# Designing a minibinder against demethylmenaquinone methyltransferase

The target is demethylmenaquinone methyltransferase from Nitrososphaeria.

Target sequence: MYLNDNQPPIILVLDDIHDMDMTMGVKLAQSFFNKNNSRSYDRLVKLATLGQDLIWKKKLVERVPKRSLVLEMACGTGILTSLLKQNYNKVYGIDLTFEYLYELGEKKIDIDSINGSAEFLPFQNGYFDCIVASYLPKYVDLKILVSECQRVLKKKGLLILHDFTYPKRLVYQLVWKIYFRIIKTLWRLDVRWANVFNGLDKLIINNHWDLKINSILESHGFVNIHRQYQTFETSAIISAFKDE

Starting binder: MFDYAKAFEKYAKKSGDKKIEKDVKKIIKKNKGDNAIANLKLIAYARKNGIEDDARKSLQKALQ

All structures, and the effects of all sequence changes, are computed predictions rather than measurements.

## L59S and L63V

Each variant is compared with the template, the best design so far, which is initially the starting binder. Together, L59S and L63V are expected to reduce affinity greatly. In the template, these helix 4 leucines cover a hydrophobic patch: L59 meets target F120 and P122, and L63 meets target I114, P122 and F123. The variant has no reliable pose, perhaps because shorter side chains leave the patch uncovered.

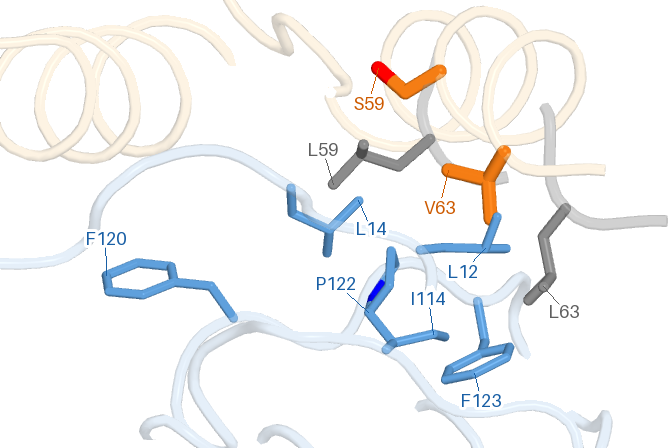
Binder L59S and L63V near target I114, F120, P122 and F123, with old side chains gray, new ones orange and target residues blue. These views use one predicted model apiece and draw its polar contacts as dashes; only those that persist from model to model count as bonds in the text.

## F2V

Predicted affinity is far lower with F2V. Binder F2 forms backbone hydrogen bonds with target strand residues S113 and N115 while packing against I114. Valine could make the same backbone bonds, yet no dependable pose emerges, suggesting that the large ring helps seat this loop.

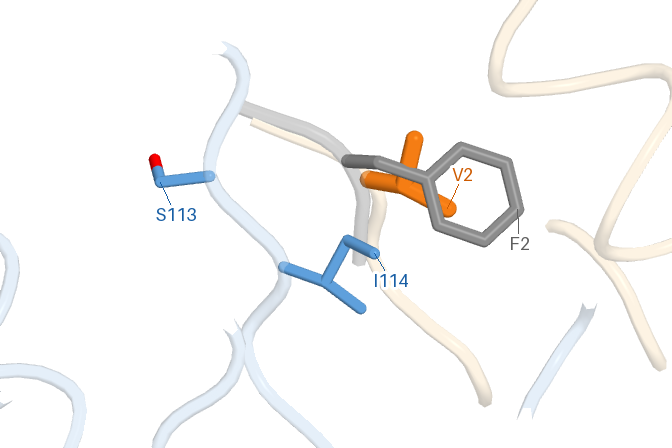
Binder F2V beside target S113 and I114.

## L40R

L40R is expected to reduce affinity. From helix 3, leucine touches target M22, V26 and L96, whereas arginine retains only M22. A charged side chain probably suits this nonpolar surface poorly.

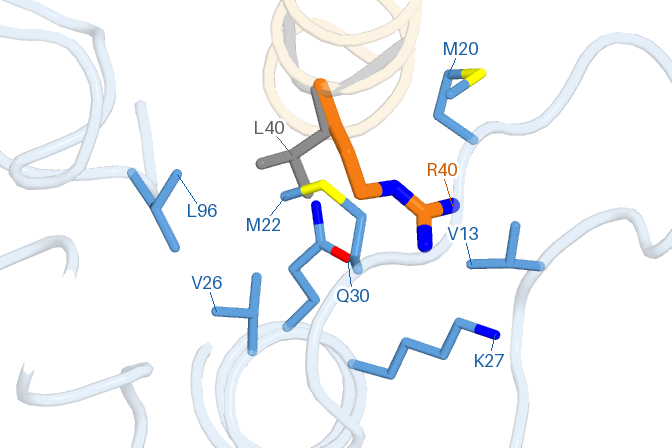
Binder L40R among target residues including M22, V26 and L96.

## A36S and Q60I

With A36S and Q60I, predicted affinity is higher, and both enter the template. In helix 3, serine keeps alanine's contact with target L96 but not Q30. In helix 4, isoleucine packs against target P122 and F123 as glutamine did, without the hydrogen bond to the F123 backbone. Binder Y4 also loses its backbone bond to target N115.

A nonpolar side chain may suit the proline and phenylalanine rings better, but the contacts show no obvious gain, and neither replacement can be credited alone.

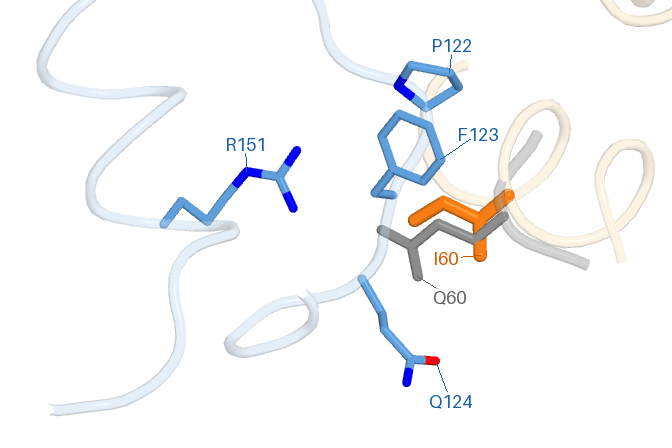
Binder Q60I near target P122, F123, Q124 and R151.

## S36W and Y45L

The pair S36W and Y45L lowers predicted affinity. Tryptophan reaches beyond target L96 to V26, A29, Q30 and T97, while leucine gives up tyrosine's marginal contact with target I17. Elsewhere, binder L40 loses target V26 and binder L63 loses target P122. The bulky ring may gain its contacts by disturbing existing packing, although Y45L could also contribute.

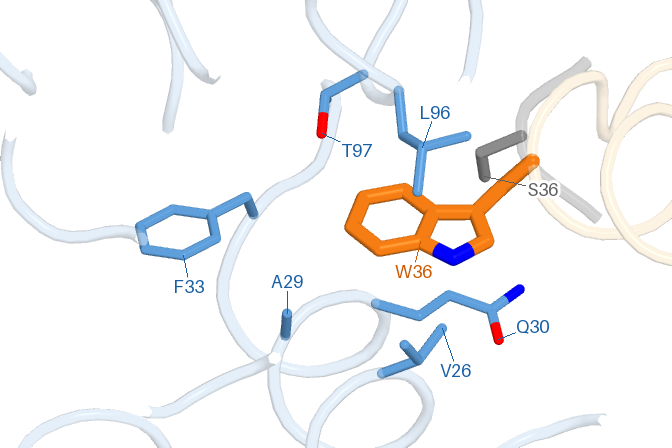
Binder S36W with target V26, A29, Q30, F33, L96 and T97.

## K41E and R47D

A large fall in predicted affinity follows K41E and R47D. In the template's helix 3, K41 rests against target H18 and hydrogen-bonds to its backbone, and R47 bonds to the backbone of target E119. The variant finds no convincing pose. Carboxylates cannot replace these hydrogen-bond donors and may be repelled by nearby acidic target residues.

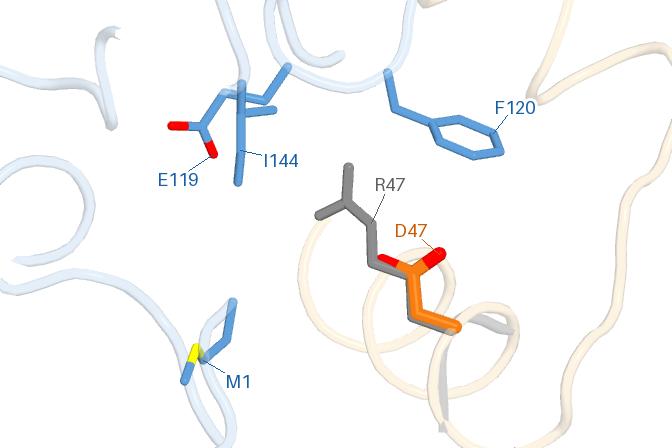
Binder R47D, laid onto the template's pose, near target E119 and F120.

## Y4K and L63S

Y4K with L63S is expected to reduce affinity sharply. Binder Y4, in helix 1, lies against target I114, G116 and P122 and hydrogen-bonds to the F120 backbone. Binder L63 shares I114 and P122 and also covers F123. No trustworthy pose remains, plausibly because two polar replacements remove much of the cover from one hydrophobic patch.

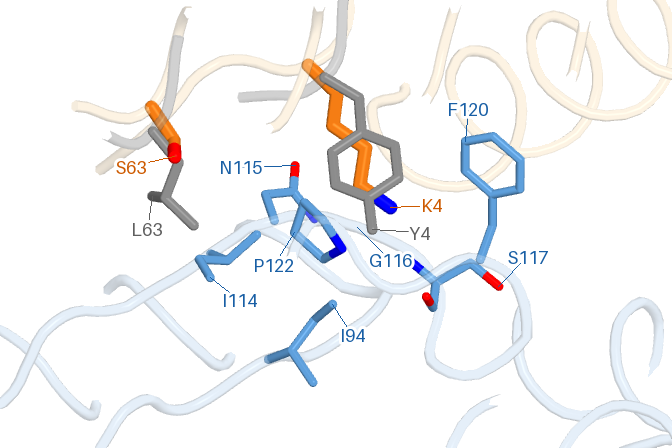
Binder Y4K and L63S, laid onto the template's pose, near target I114, G116, F120 and P122.

## M1H and R56F

Predicted affinity is much lower for M1H with R56F. Binder M1 packs against target F98 and L101. R56, in helix 4, lies along target F120 and R151 and forms a salt bridge with E148, despite the positive charge of R151. The variant's pose is uncertain. Phenylalanine cannot form that bridge, and histidine is more polar than methionine, so either could be responsible.

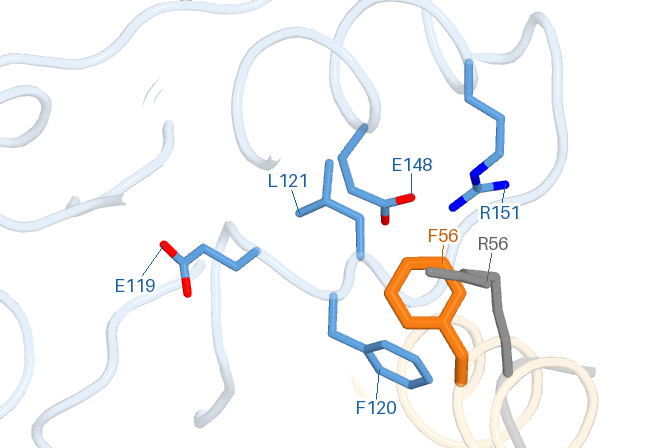
Binder R56F, laid onto the template's pose, near target F120, E148 and R151.

## S36Q

On its own, S36Q is expected to reduce affinity. Serine touches only target L96, while glutamine adds Q30 and T97, including a hydrogen bond to T97. These contacts do not explain the decline. Taken with the tryptophan variant, the result suggests that position 36 suits a small side chain.

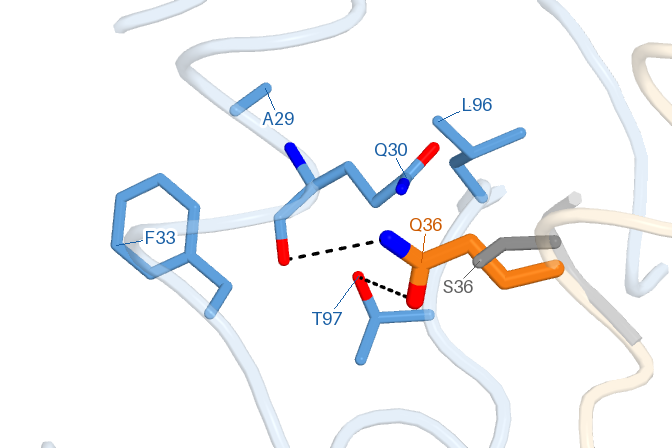
Binder S36Q near target Q30, L96 and T97.

## I37V and L63K

Predicted affinity drops with I37V and L63K. In helix 3, isoleucine and valine both just graze target Q30. At position 63, lysine keeps target F123 but loses I114 and P122. That lost nonpolar packing is the likelier cause, though the replacements are not separated.

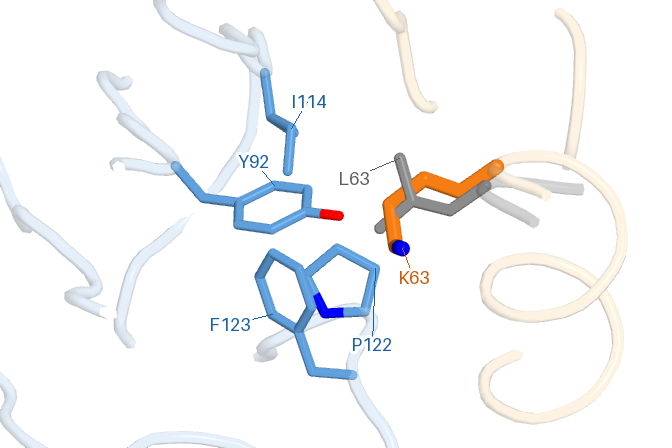
Binder L63K near target I114, P122 and F123.

## D3M

D3M is expected to enhance affinity and joins the template. Aspartate in this loop scarcely reaches target N115, whereas methionine packs against target F98. Binder Y4 regains its backbone bond to target N115 and packs against it, and binder D34 gains a hydrogen bond to target Q30, although binder L59 loses target P122. A flexible, nonpolar side chain on the aromatic ring may help settle the binder's N-terminus against the target strand.

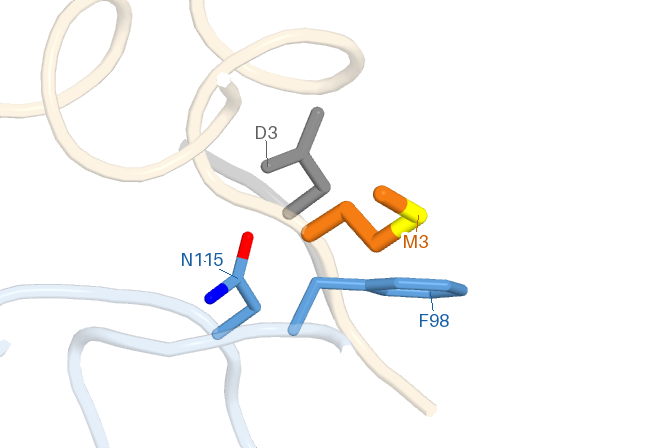
Binder D3M beside target F98 and N115.

## K48R and L63S

Combining K48R and L63S makes predicted affinity far lower. In helix 3, K48 has no consistent target contact, while arginine forms a salt bridge with target D21. Serine at 63 touches target P122 and bonds to its backbone, but loses leucine's I114 and F123 contacts.

The binder shifts. Its Y4, F8 and L40 gain contacts, but M1 loses target L101, and F2 loses target I114 and the backbone bond to S113. The new interactions apparently cannot compensate for those given up.

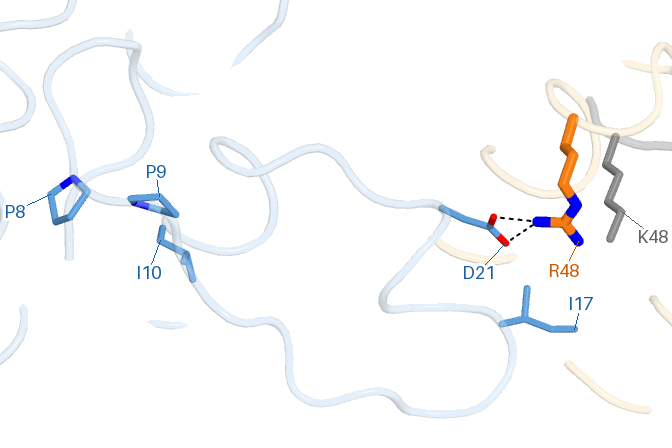
Binder K48R near target I17 and D21.

## F2K and I60Q

F2K together with I60Q is expected to reduce affinity substantially. Lysine preserves the backbone bonds to target S113 and N115 but loses the packing on I114. Glutamine still touches target P122 and F123 and restores the bond to the F123 backbone, while binder L63 loses F123 and binder Y4 gains target I94. As with F2V, backbone pairing may need the ring's support, though I60Q could share the cost.

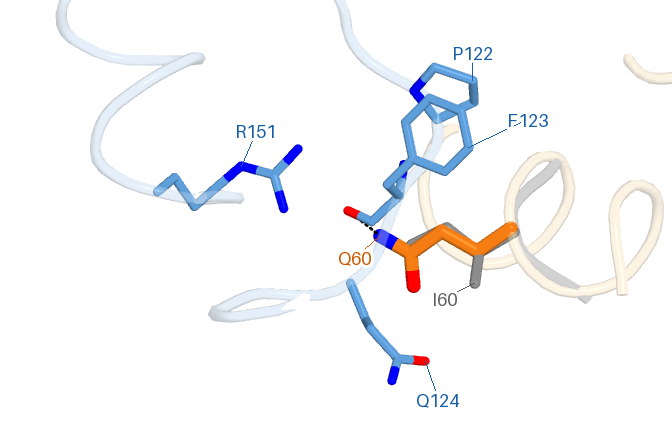
Binder I60Q near target P122 and F123.

## L40R with M3, S36 and I60 in place

In this template, L40R gives far lower predicted affinity. Leucine contacts target V26 and L96, while arginine contacts M22 and V26 and forms a salt bridge with E119. The pose moves: binder M1 trades target F98 and L101 for L96 and bonds to N115, and binder F2 loses its bond to target S113. Both L40R variants lose this position's L96 contact, suggesting that nonpolar fit matters more here than an added charge pair.

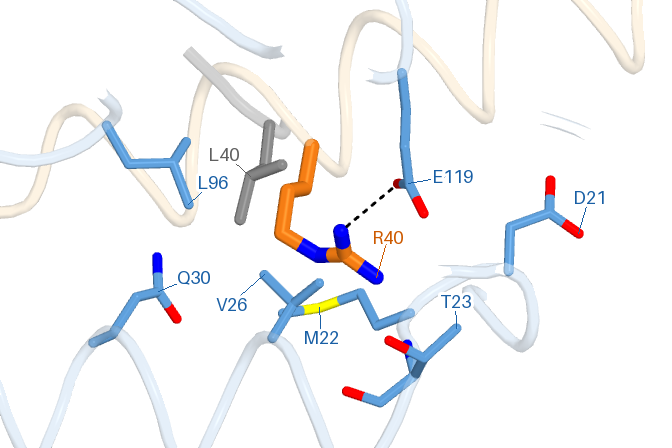
Binder L40R near target M22, V26, L96 and E119.

## D34S and E52L

Predicted affinity rises with D34S and E52L, and both are carried forward. In the loop before helix 3, serine only brushes target Q30, to which aspartate was hydrogen-bonded. In helix 4, leucine packs against target F120 as glutamate did. Binder A44 gains contact with target D21, while binder R47 loses its bond to the target E119 backbone.

Leucine is plausibly a better partner for an aromatic ring, but the benefit belongs to the pair, which also removes two negative charges.

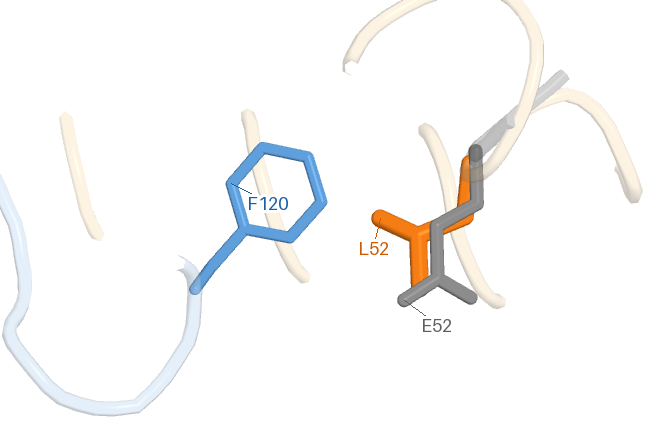
Binder E52L beside target F120.

## R47H and Q64D

R47H and Q64D are expected to reduce affinity greatly. Binder R47 only skims target D21, and the terminal Q64 only skims target Q124. Neither new residue holds a contact. Binder L59 gains target F120, but binder N39 loses a hydrogen bond to target N115 and binder A44 loses target D21. These modest changes do not readily explain so large a fall, though the more negative charge may contribute.

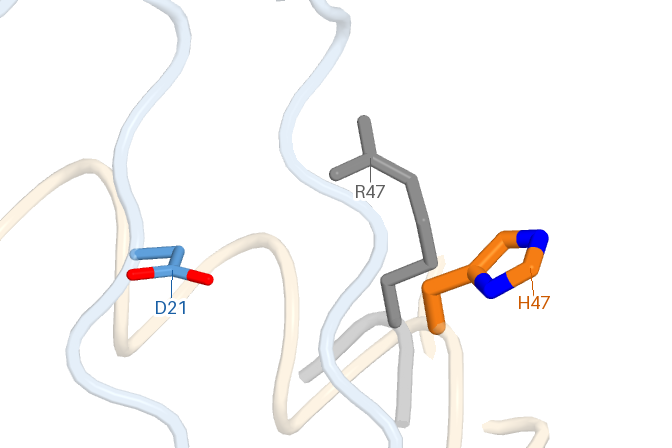
Binder R47H near target D21.

## The final design and what the predictions favor

The best design carries D3M, D34S, A36S, E52L and Q60I. Its predicted affinity is far higher than the starting binder's, and its interface is modelled with confidence.

Final binder: MFMYAKAFEKYAKKSGDKKIEKDVKKIIKKNKGSNSIANLKLIAYARKNGILDDARKSLIKALQ

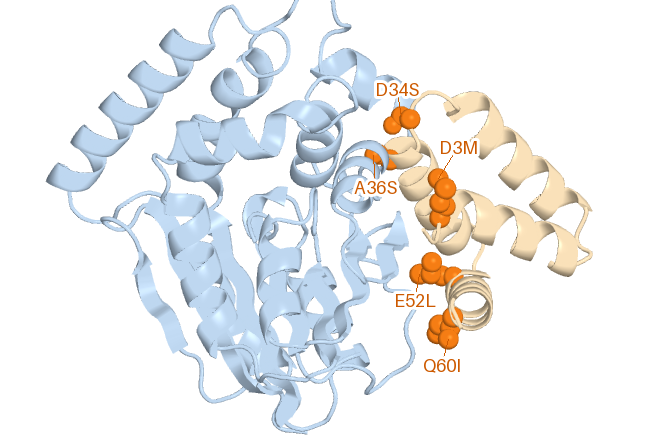
The final complex, with the target pale blue, the binder pale orange and side chains that differ from the start as orange spheres.

At the binder's N-terminus, the predictions favor backbone pairing with target S113 and N115, supported by large, mostly nonpolar side chains. Binder M1 and M3 meet target F98, F2 covers target I114, and Y4 spans from there to F120 and P122.

In helix 3, they favor a small residue at 36 and leucine at 40, both against target L96, with binder N39 hydrogen-bonding to target N115. In helix 4, they favor hydrophobic residues at 52, 59, 60 and 63 over target F120, P122 and F123, alongside the salt bridge from binder R56 to target E148. The helix 4 preferences are less certain because they come from paired replacements.

The predictions argue against removing the ring at 2, enlarging 36, placing arginine at 40, or making 63 small or polar. They also tentatively discourage giving up the positive charges at 41 and 47. Extra hydrogen bonds and salt bridges are poor bargains against this target when they come at the expense of nonpolar packing.